Side-chain swaps in a minibinder against a bacterial carrier domain

The target is a bacterial carrier domain-containing protein. Its binding site spans helices and loops, with nonpolar side chains set among many acidic ones.

Target sequence: MTGQPEVSESSGQQGLPPSRAEIDRRLKSILCDILGLDPDDVAGFDQDTGLFGHLPELDSMAVAGLLTEMEDRLDIMIDDDDVDGEMLETYGGLLAFAEAKMVEG

The starting design is a 74-residue minibinder: PPANYYGGYFENEEEWREVLILLRKDSGELNGLKREGGYSDEEIERAIDELVKNYPEKNRERTKEVMRRYMAQV

The two are predicted to dock like this:
Amino acid sequence: MTGQPEVSESSGQQGLPPSRAEIDRRLKSILCDILGLDPDDVAGFDQDTGLFGHLPELDSMAVAGLLTEMEDRLDIMIDDDDVDGEMLETYGGLLAFAEAKMVEG
Amino acid sequence: PPANYYGGYFENEEEWREVLILLRKDSGELNGLKREGGYSDEEIERAIDELVKNYPEKNRERTKEVMRRYMAQV
């Protein structure tokens, strides 16, 4: 490790965004916390797993809480205009949304 | 659309999105109250009553219900 990587990190970022696998893990942890779901069941979520409109636990307040936790725990900003029912329809849609936001910074 | 899609208290997606925007703004305050703890049920109810004043009147009682459920979850 060369000197001063920490000093340059904020102004001249050389790092890569988290891997998709890491984003997937964090997002599943958030879903467990928000919805109170069994971690083993959530671990099985895939690209086609239905979310909003399919999980009774995911009501409108749960969606609001989910978005807030995503902002806090993924360190992203979610604009009101970004949110619609399609991004929340499946786990794959939500994961793709989070991944895109984390890459944008 | 399925009743779960709209939480059972909206007529359409546009109405849902309107309330969701407000819920997003207020979820931070509700989370703060949960994290601090030490608030009585009456104090939580007063906070919910104040928050829902900015919500459409036809949705206020059901909005209180979802906020109460959220606060009861630990």

All structures and binding outcomes here are computed predictions, not measurements. Each trial alters the best design so far and is compared with it, and swaps are carried forward only where stated. Positions always refer to the binder.

Trial 1 swaps N to S at position 4, R to A at position 24 and R to E at position 69. Binder N4 grazes target F52, R24 forms salt bridges with target E71 and D80, and R69 forms one with target D59. Together the swaps are predicted to reduce affinity greatly. No reliable pose emerges. Losing two positive charges against an acidic surface is a likely cause, though no single swap can be blamed.

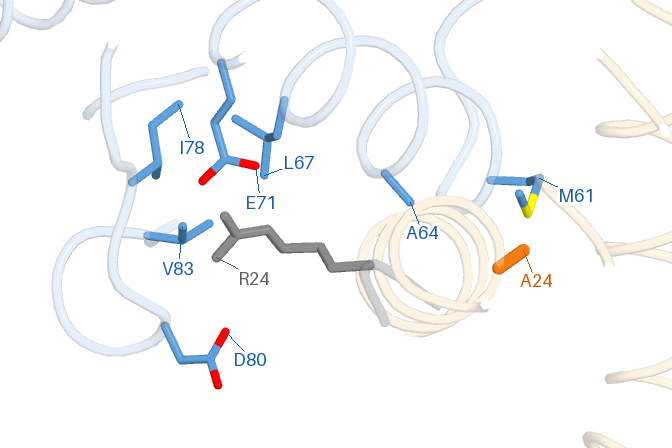
R to A at position 24, overlaid on the earlier pose near target E71 and D80, with the old side chain gray, the new one orange and target residues blue. Only one of the repeated predictions is pictured each time, with dashes for its possible hydrogen bonds; the discussion ignores those that don't recur across predictions.

Trial 2 swaps N to Y at position 31, on the first helix, where asparagine has no lasting target contact. The variant is predicted to be a roughly equivalent binder. Tyrosine finds no steady partner either, so its ring seems to add nothing.

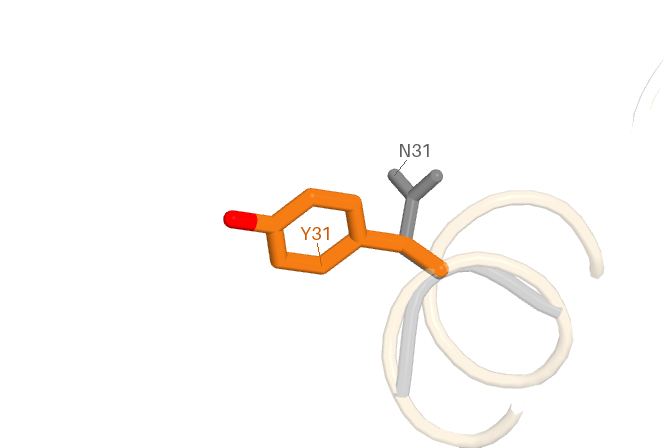
N to Y at position 31, with no target residue near enough to draw.

Trial 3 swaps L to Y at position 20, R to S at position 24 and R to N at position 69. The leucine rests against target V63, A64 and V83, and both arginines form salt bridges. The variant is expected to bind far less tightly. Its placement is uncertain, and either crowding by tyrosine or the lost charge pairs could be responsible.

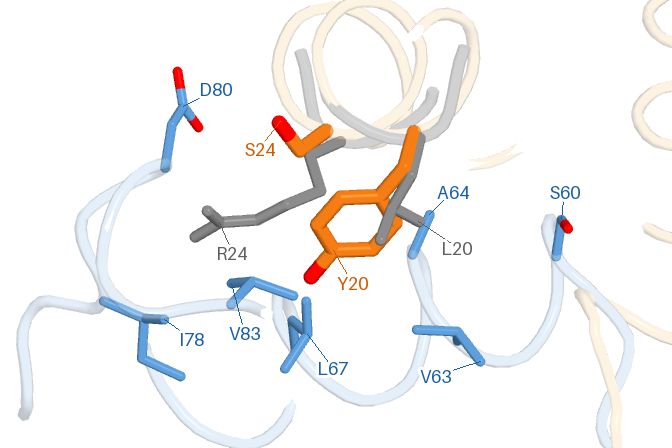
L to Y at position 20 and R to S at position 24, overlaid on the earlier pose near target V63, D80 and V83.

Trial 4 swaps L to V at position 23, where the first helix meets target S60 and M61. Predicted binding deteriorates, and no dependable pose results. Valine is shorter and less suited to helices, so it may neither reach the target nor support the helix as well.

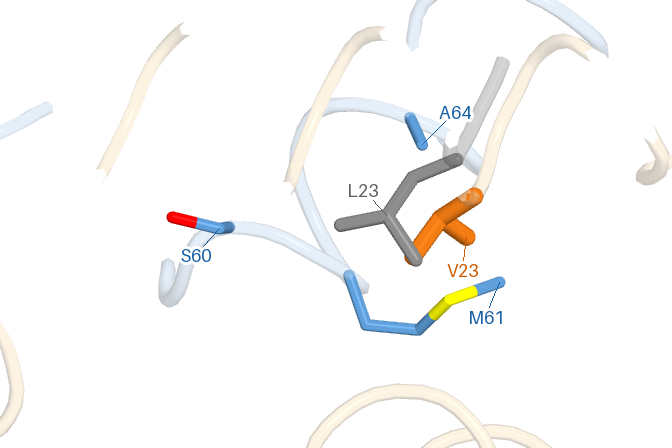
L to V at position 23, overlaid on the earlier pose beside target S60 and M61.

Trial 5 swaps S to Q at position 27, a helical turn further along, where serine only brushes target M61 and T68. The swap is predicted to improve binding and is kept. Glutamine lies against target M61 and A64, and hydrogen bonds to T68 and the backbone of A64. Its longer side chain apparently carries an amide across a gap that serine cannot span.

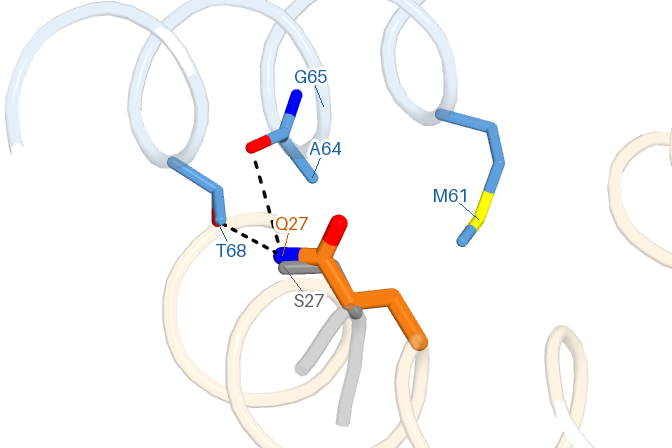
S to Q at position 27, with target M61, A64 and T68.

Trial 6 swaps Y to L at position 5, a loop residue that leans on target F52. The change is modelled as about neutral for affinity. Leucine only skims target F52 and G53, which suggests that the aromatic contact contributes little.

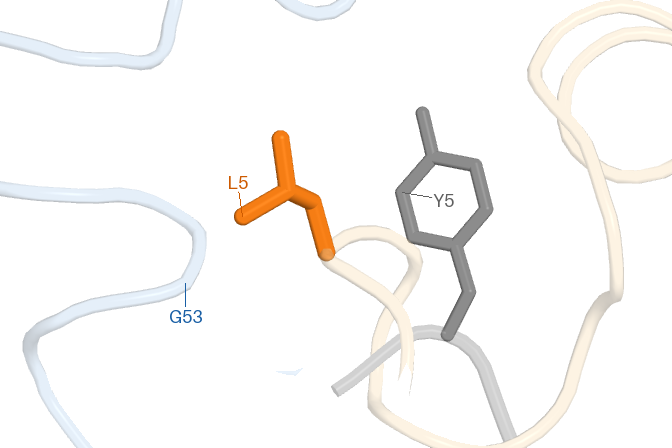
Y to L at position 5, near target G53.

Trial 7 swaps Y to V at position 70, on the third helix, where the ring contacts target M61. The variant is predicted to be a weaker binder. The pose shifts, bringing valine to target I34 and G65. Binder Y9 reaches target D59 and F10 reaches target S60 and M61, while binder E13 loses its contacts. The gains apparently do not make up for what is lost.

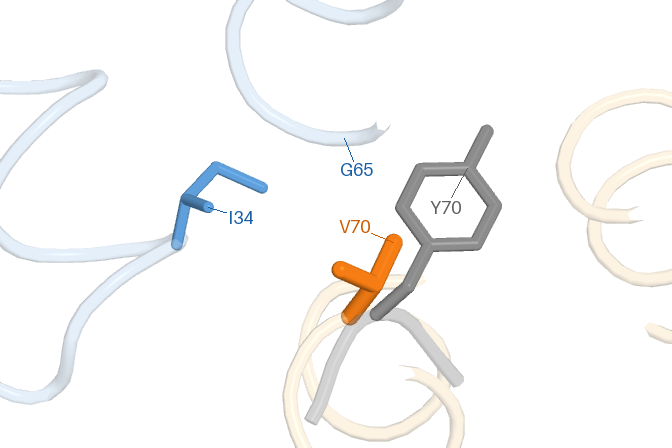
Y to V at position 70, with target I34 and G65.

Trial 8 swaps E to D at position 13. The glutamate touches target D84, despite their like charges, and hydrogen bonds to the backbone of target G85. The variant is expected to bind about as tightly. The shorter aspartate hardly reaches either residue, so reduced repulsion may offset the lost hydrogen bond.

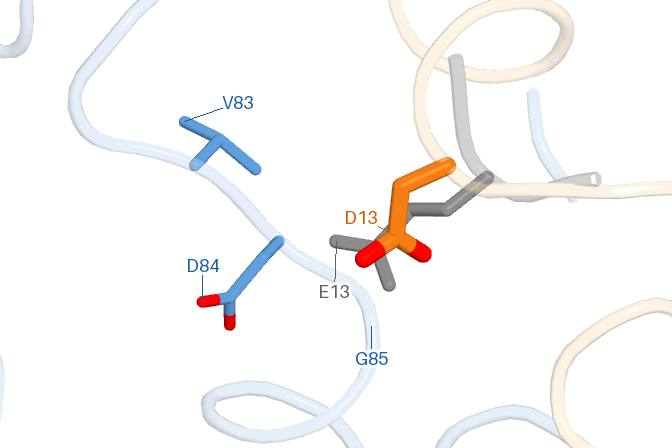
E to D at position 13, beside target D84 and G85.

Trial 9 swaps Y to Q at position 5, L to V at position 23 and R to K at position 24. The tyrosine contacts target F52, the leucine S60 and M61, and the arginine E71 and D80 among others. Predicted binding deteriorates sharply, leaving no trustworthy pose. Valine at position 23 is already unfavorable alone, so the cost of lysine, which keeps the charge, cannot be separated out.

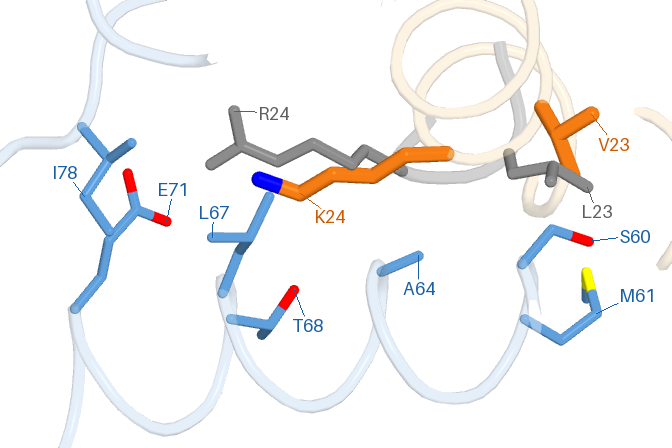
R to K at position 24 and L to V at position 23, with target S60, M61 and E71.

Trial 10 swaps E to G at position 13, R to L at position 17 and I to F at position 21. The first two hydrogen bond to the target backbone at G85 and V83 respectively, and the isoleucine touches target D80. The combination is predicted to impair binding. Glycine makes no steady contact, leucine meets target V83, phenylalanine meets D80 and V83, and binder W16 leaves target D84. Nonpolar contact may be a poor replacement for the hydrogen bonds, and glycine may loosen the helix.

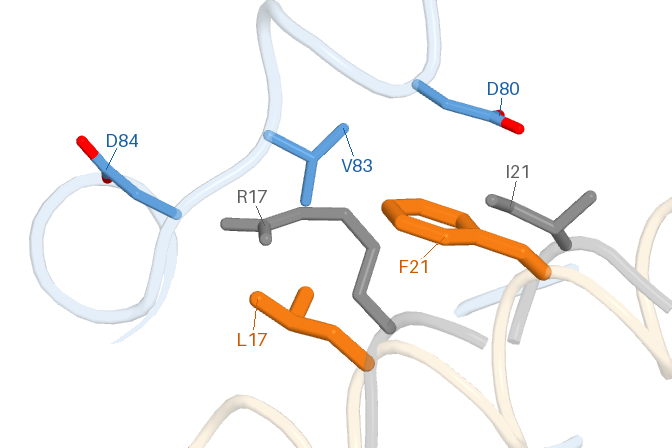
R to L at position 17 and I to F at position 21, with target D80 and V83.

Trial 11 swaps Y to W at position 70, replacing the ring that rests on target M61. The change is computed to reduce affinity greatly. In a shifted pose, tryptophan sits on target A64 and G65, and binder Q27 loses its hydrogen bond to the target backbone. The larger ring seems to displace the binder while, like valine, giving up M61.

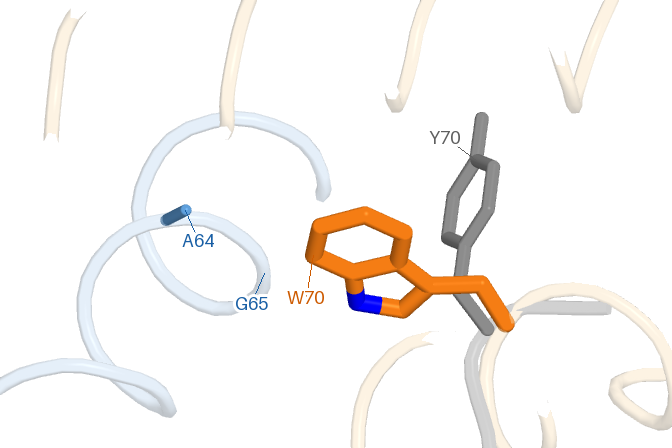
Y to W at position 70, with target A64 and G65.

Trial 12 swaps L to S at position 23, next to target S60 and M61. The variant is predicted to be a much weaker binder and cannot be placed reliably. Serine retains even less nonpolar surface than valine, which may explain the larger loss.

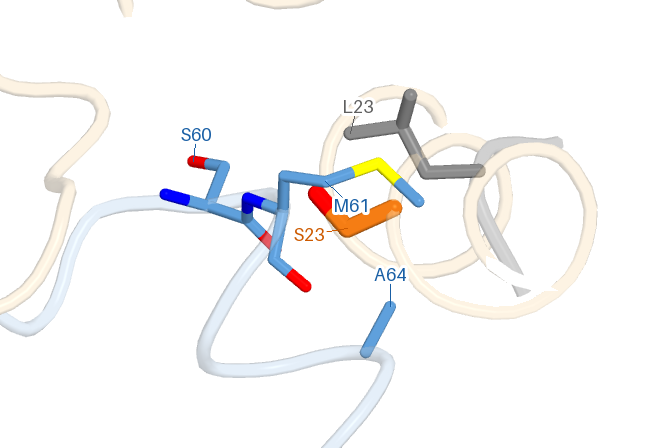
L to S at position 23, overlaid on the earlier pose beside target S60 and M61.

Trial 13 swaps L to I at position 30, which also contacts target M61. The variant is expected to bind about as tightly. Isoleucine keeps that contact, although binder V66 loses its own. Either nonpolar isomer seems to serve here.

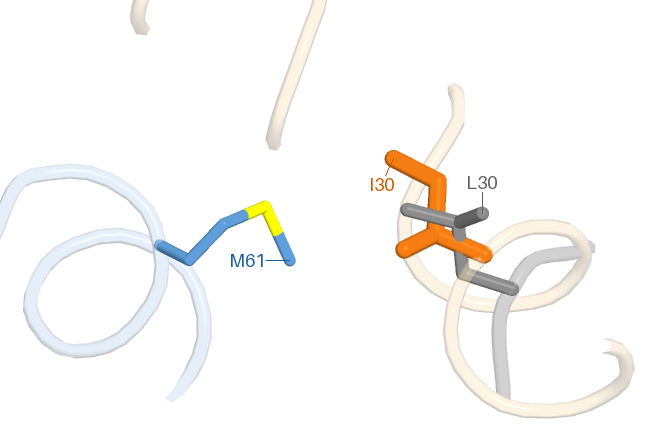
L to I at position 30, with target M61.

Trial 14 swaps R to L at position 24. Besides its two salt bridges, the arginine lies along target A64 and L67 and hydrogen bonds to the backbone of target I78. Predicted binding deteriorates severely, with no credible pose. This swap isolates position 24 and suggests that nonpolar bulk cannot replace arginine's charged, hydrogen-bonding tip.

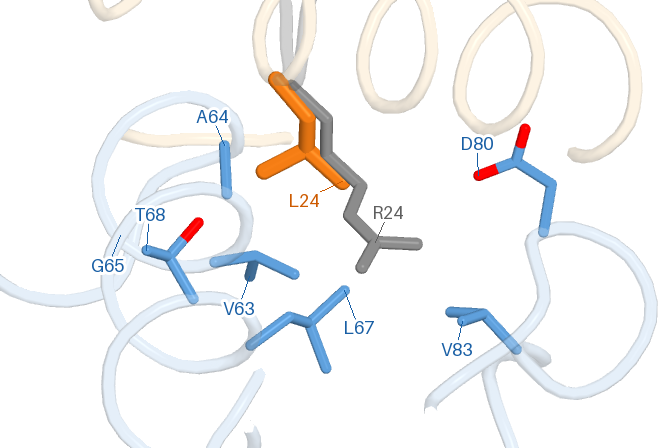
R to L at position 24, overlaid on the earlier pose near target A64, L67 and D80.

Trial 15 swaps N to V at position 59, T to A at position 63 and Y to V at position 70. The first two, in a loop and the third helix, have no steady target contact, while the tyrosine touches target M61. The set is predicted to improve binding greatly, and all three swaps are kept. The pose shifts so that binder V59, Y9 and F10 contact target M61 and A63 grazes it. Binder V70 meets target I34, G65 and E69, and binder E13 lets go. Since valine at position 70 is unfavorable alone, one or both companion swaps probably matter, perhaps by helping to enclose the methionine.

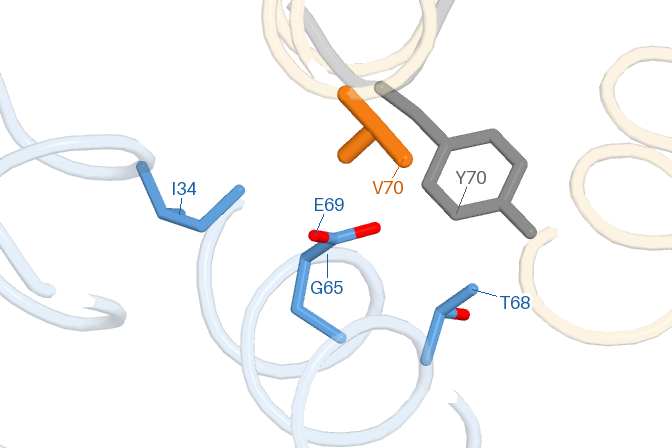
Y to V at position 70, with target I34, G65 and E69.

Trial 16 swaps R to M at position 17, L to F at position 23 and Q to F at position 73. The arginine now hydrogen bonds to the backbone of target D80 and V83, the leucine touches target A64, and the glutamine target D33 and E69. The combination is predicted to reduce affinity greatly. Methionine loses the hydrogen bonds, and binder F73 keeps only target D33. Binder F23 spreads over target M61, A64 and G65, while binder Y9 and F10 leave M61. Both crowding and lost polar contacts may contribute.

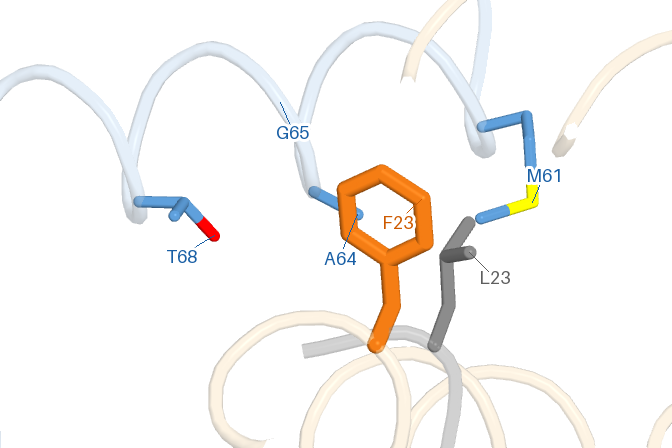
L to F at position 23, with target M61, A64 and G65.

Trial 17 swaps N to I at position 31, where asparagine now brushes target T68, E69 and D72. The variant is predicted to be a stronger binder, and the swap is kept. Isoleucine touches the same residues just as lightly, so its own contacts do not explain the gain. Binder Q27 regains its hydrogen bonds to target A64 and T68, suggesting an indirect effect in this pose.

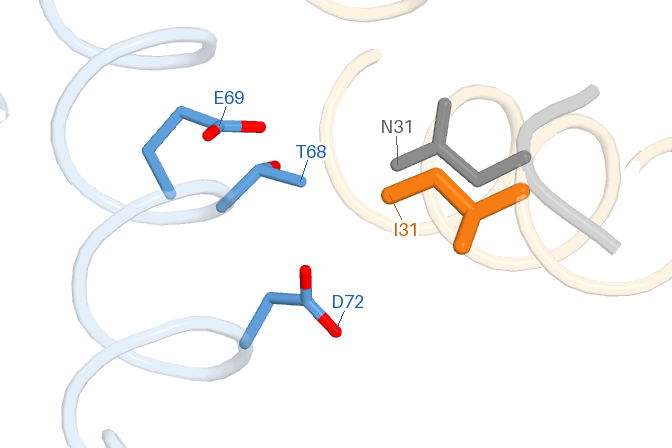
N to I at position 31, with target T68, E69 and D72.

This variant is the best overall and is predicted to bind far better than the start. It carries Q27, I31, V59, A63 and V70.

Final sequence: PPANYYGGYFENEEEWREVLILLRKDQGELIGLKREGGYSDEEIERAIDELVKNYPEKVRERAKEVMRRVMAQV

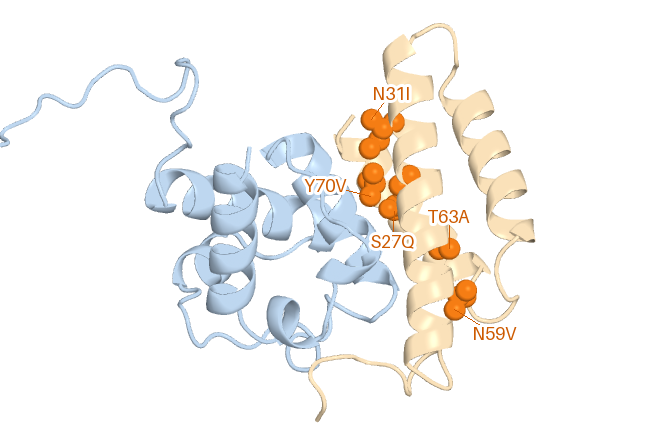
The final complex, with the target pale blue, the binder pale orange and side chains that differ from the start as orange spheres.

The predictions favor a binder whose first helix combines nonpolar packing with long polar side chains. Position 24 calls for arginine to pair with target E71 and D80, position 27 for glutamine to hydrogen bond to target A64 and T68, and position 23 for leucine. Isoleucine is favored over asparagine at position 31. Binder W16 and L20 cover target V63, and binder R17 holds the target backbone, though none is tested alone. Target M61 appears best surrounded by nonpolar groups, here binder Y9, F10, V19, V59 and V66, while binder R35 and R62 pair with target D72 and D59.

The predictions tolerate modest swaps at positions 5, 13 and 30. They disfavor removing the charge at position 24, shrinking position 23 and placing tryptophan at position 70, and they favor valine there only alongside the swaps at positions 59 and 63.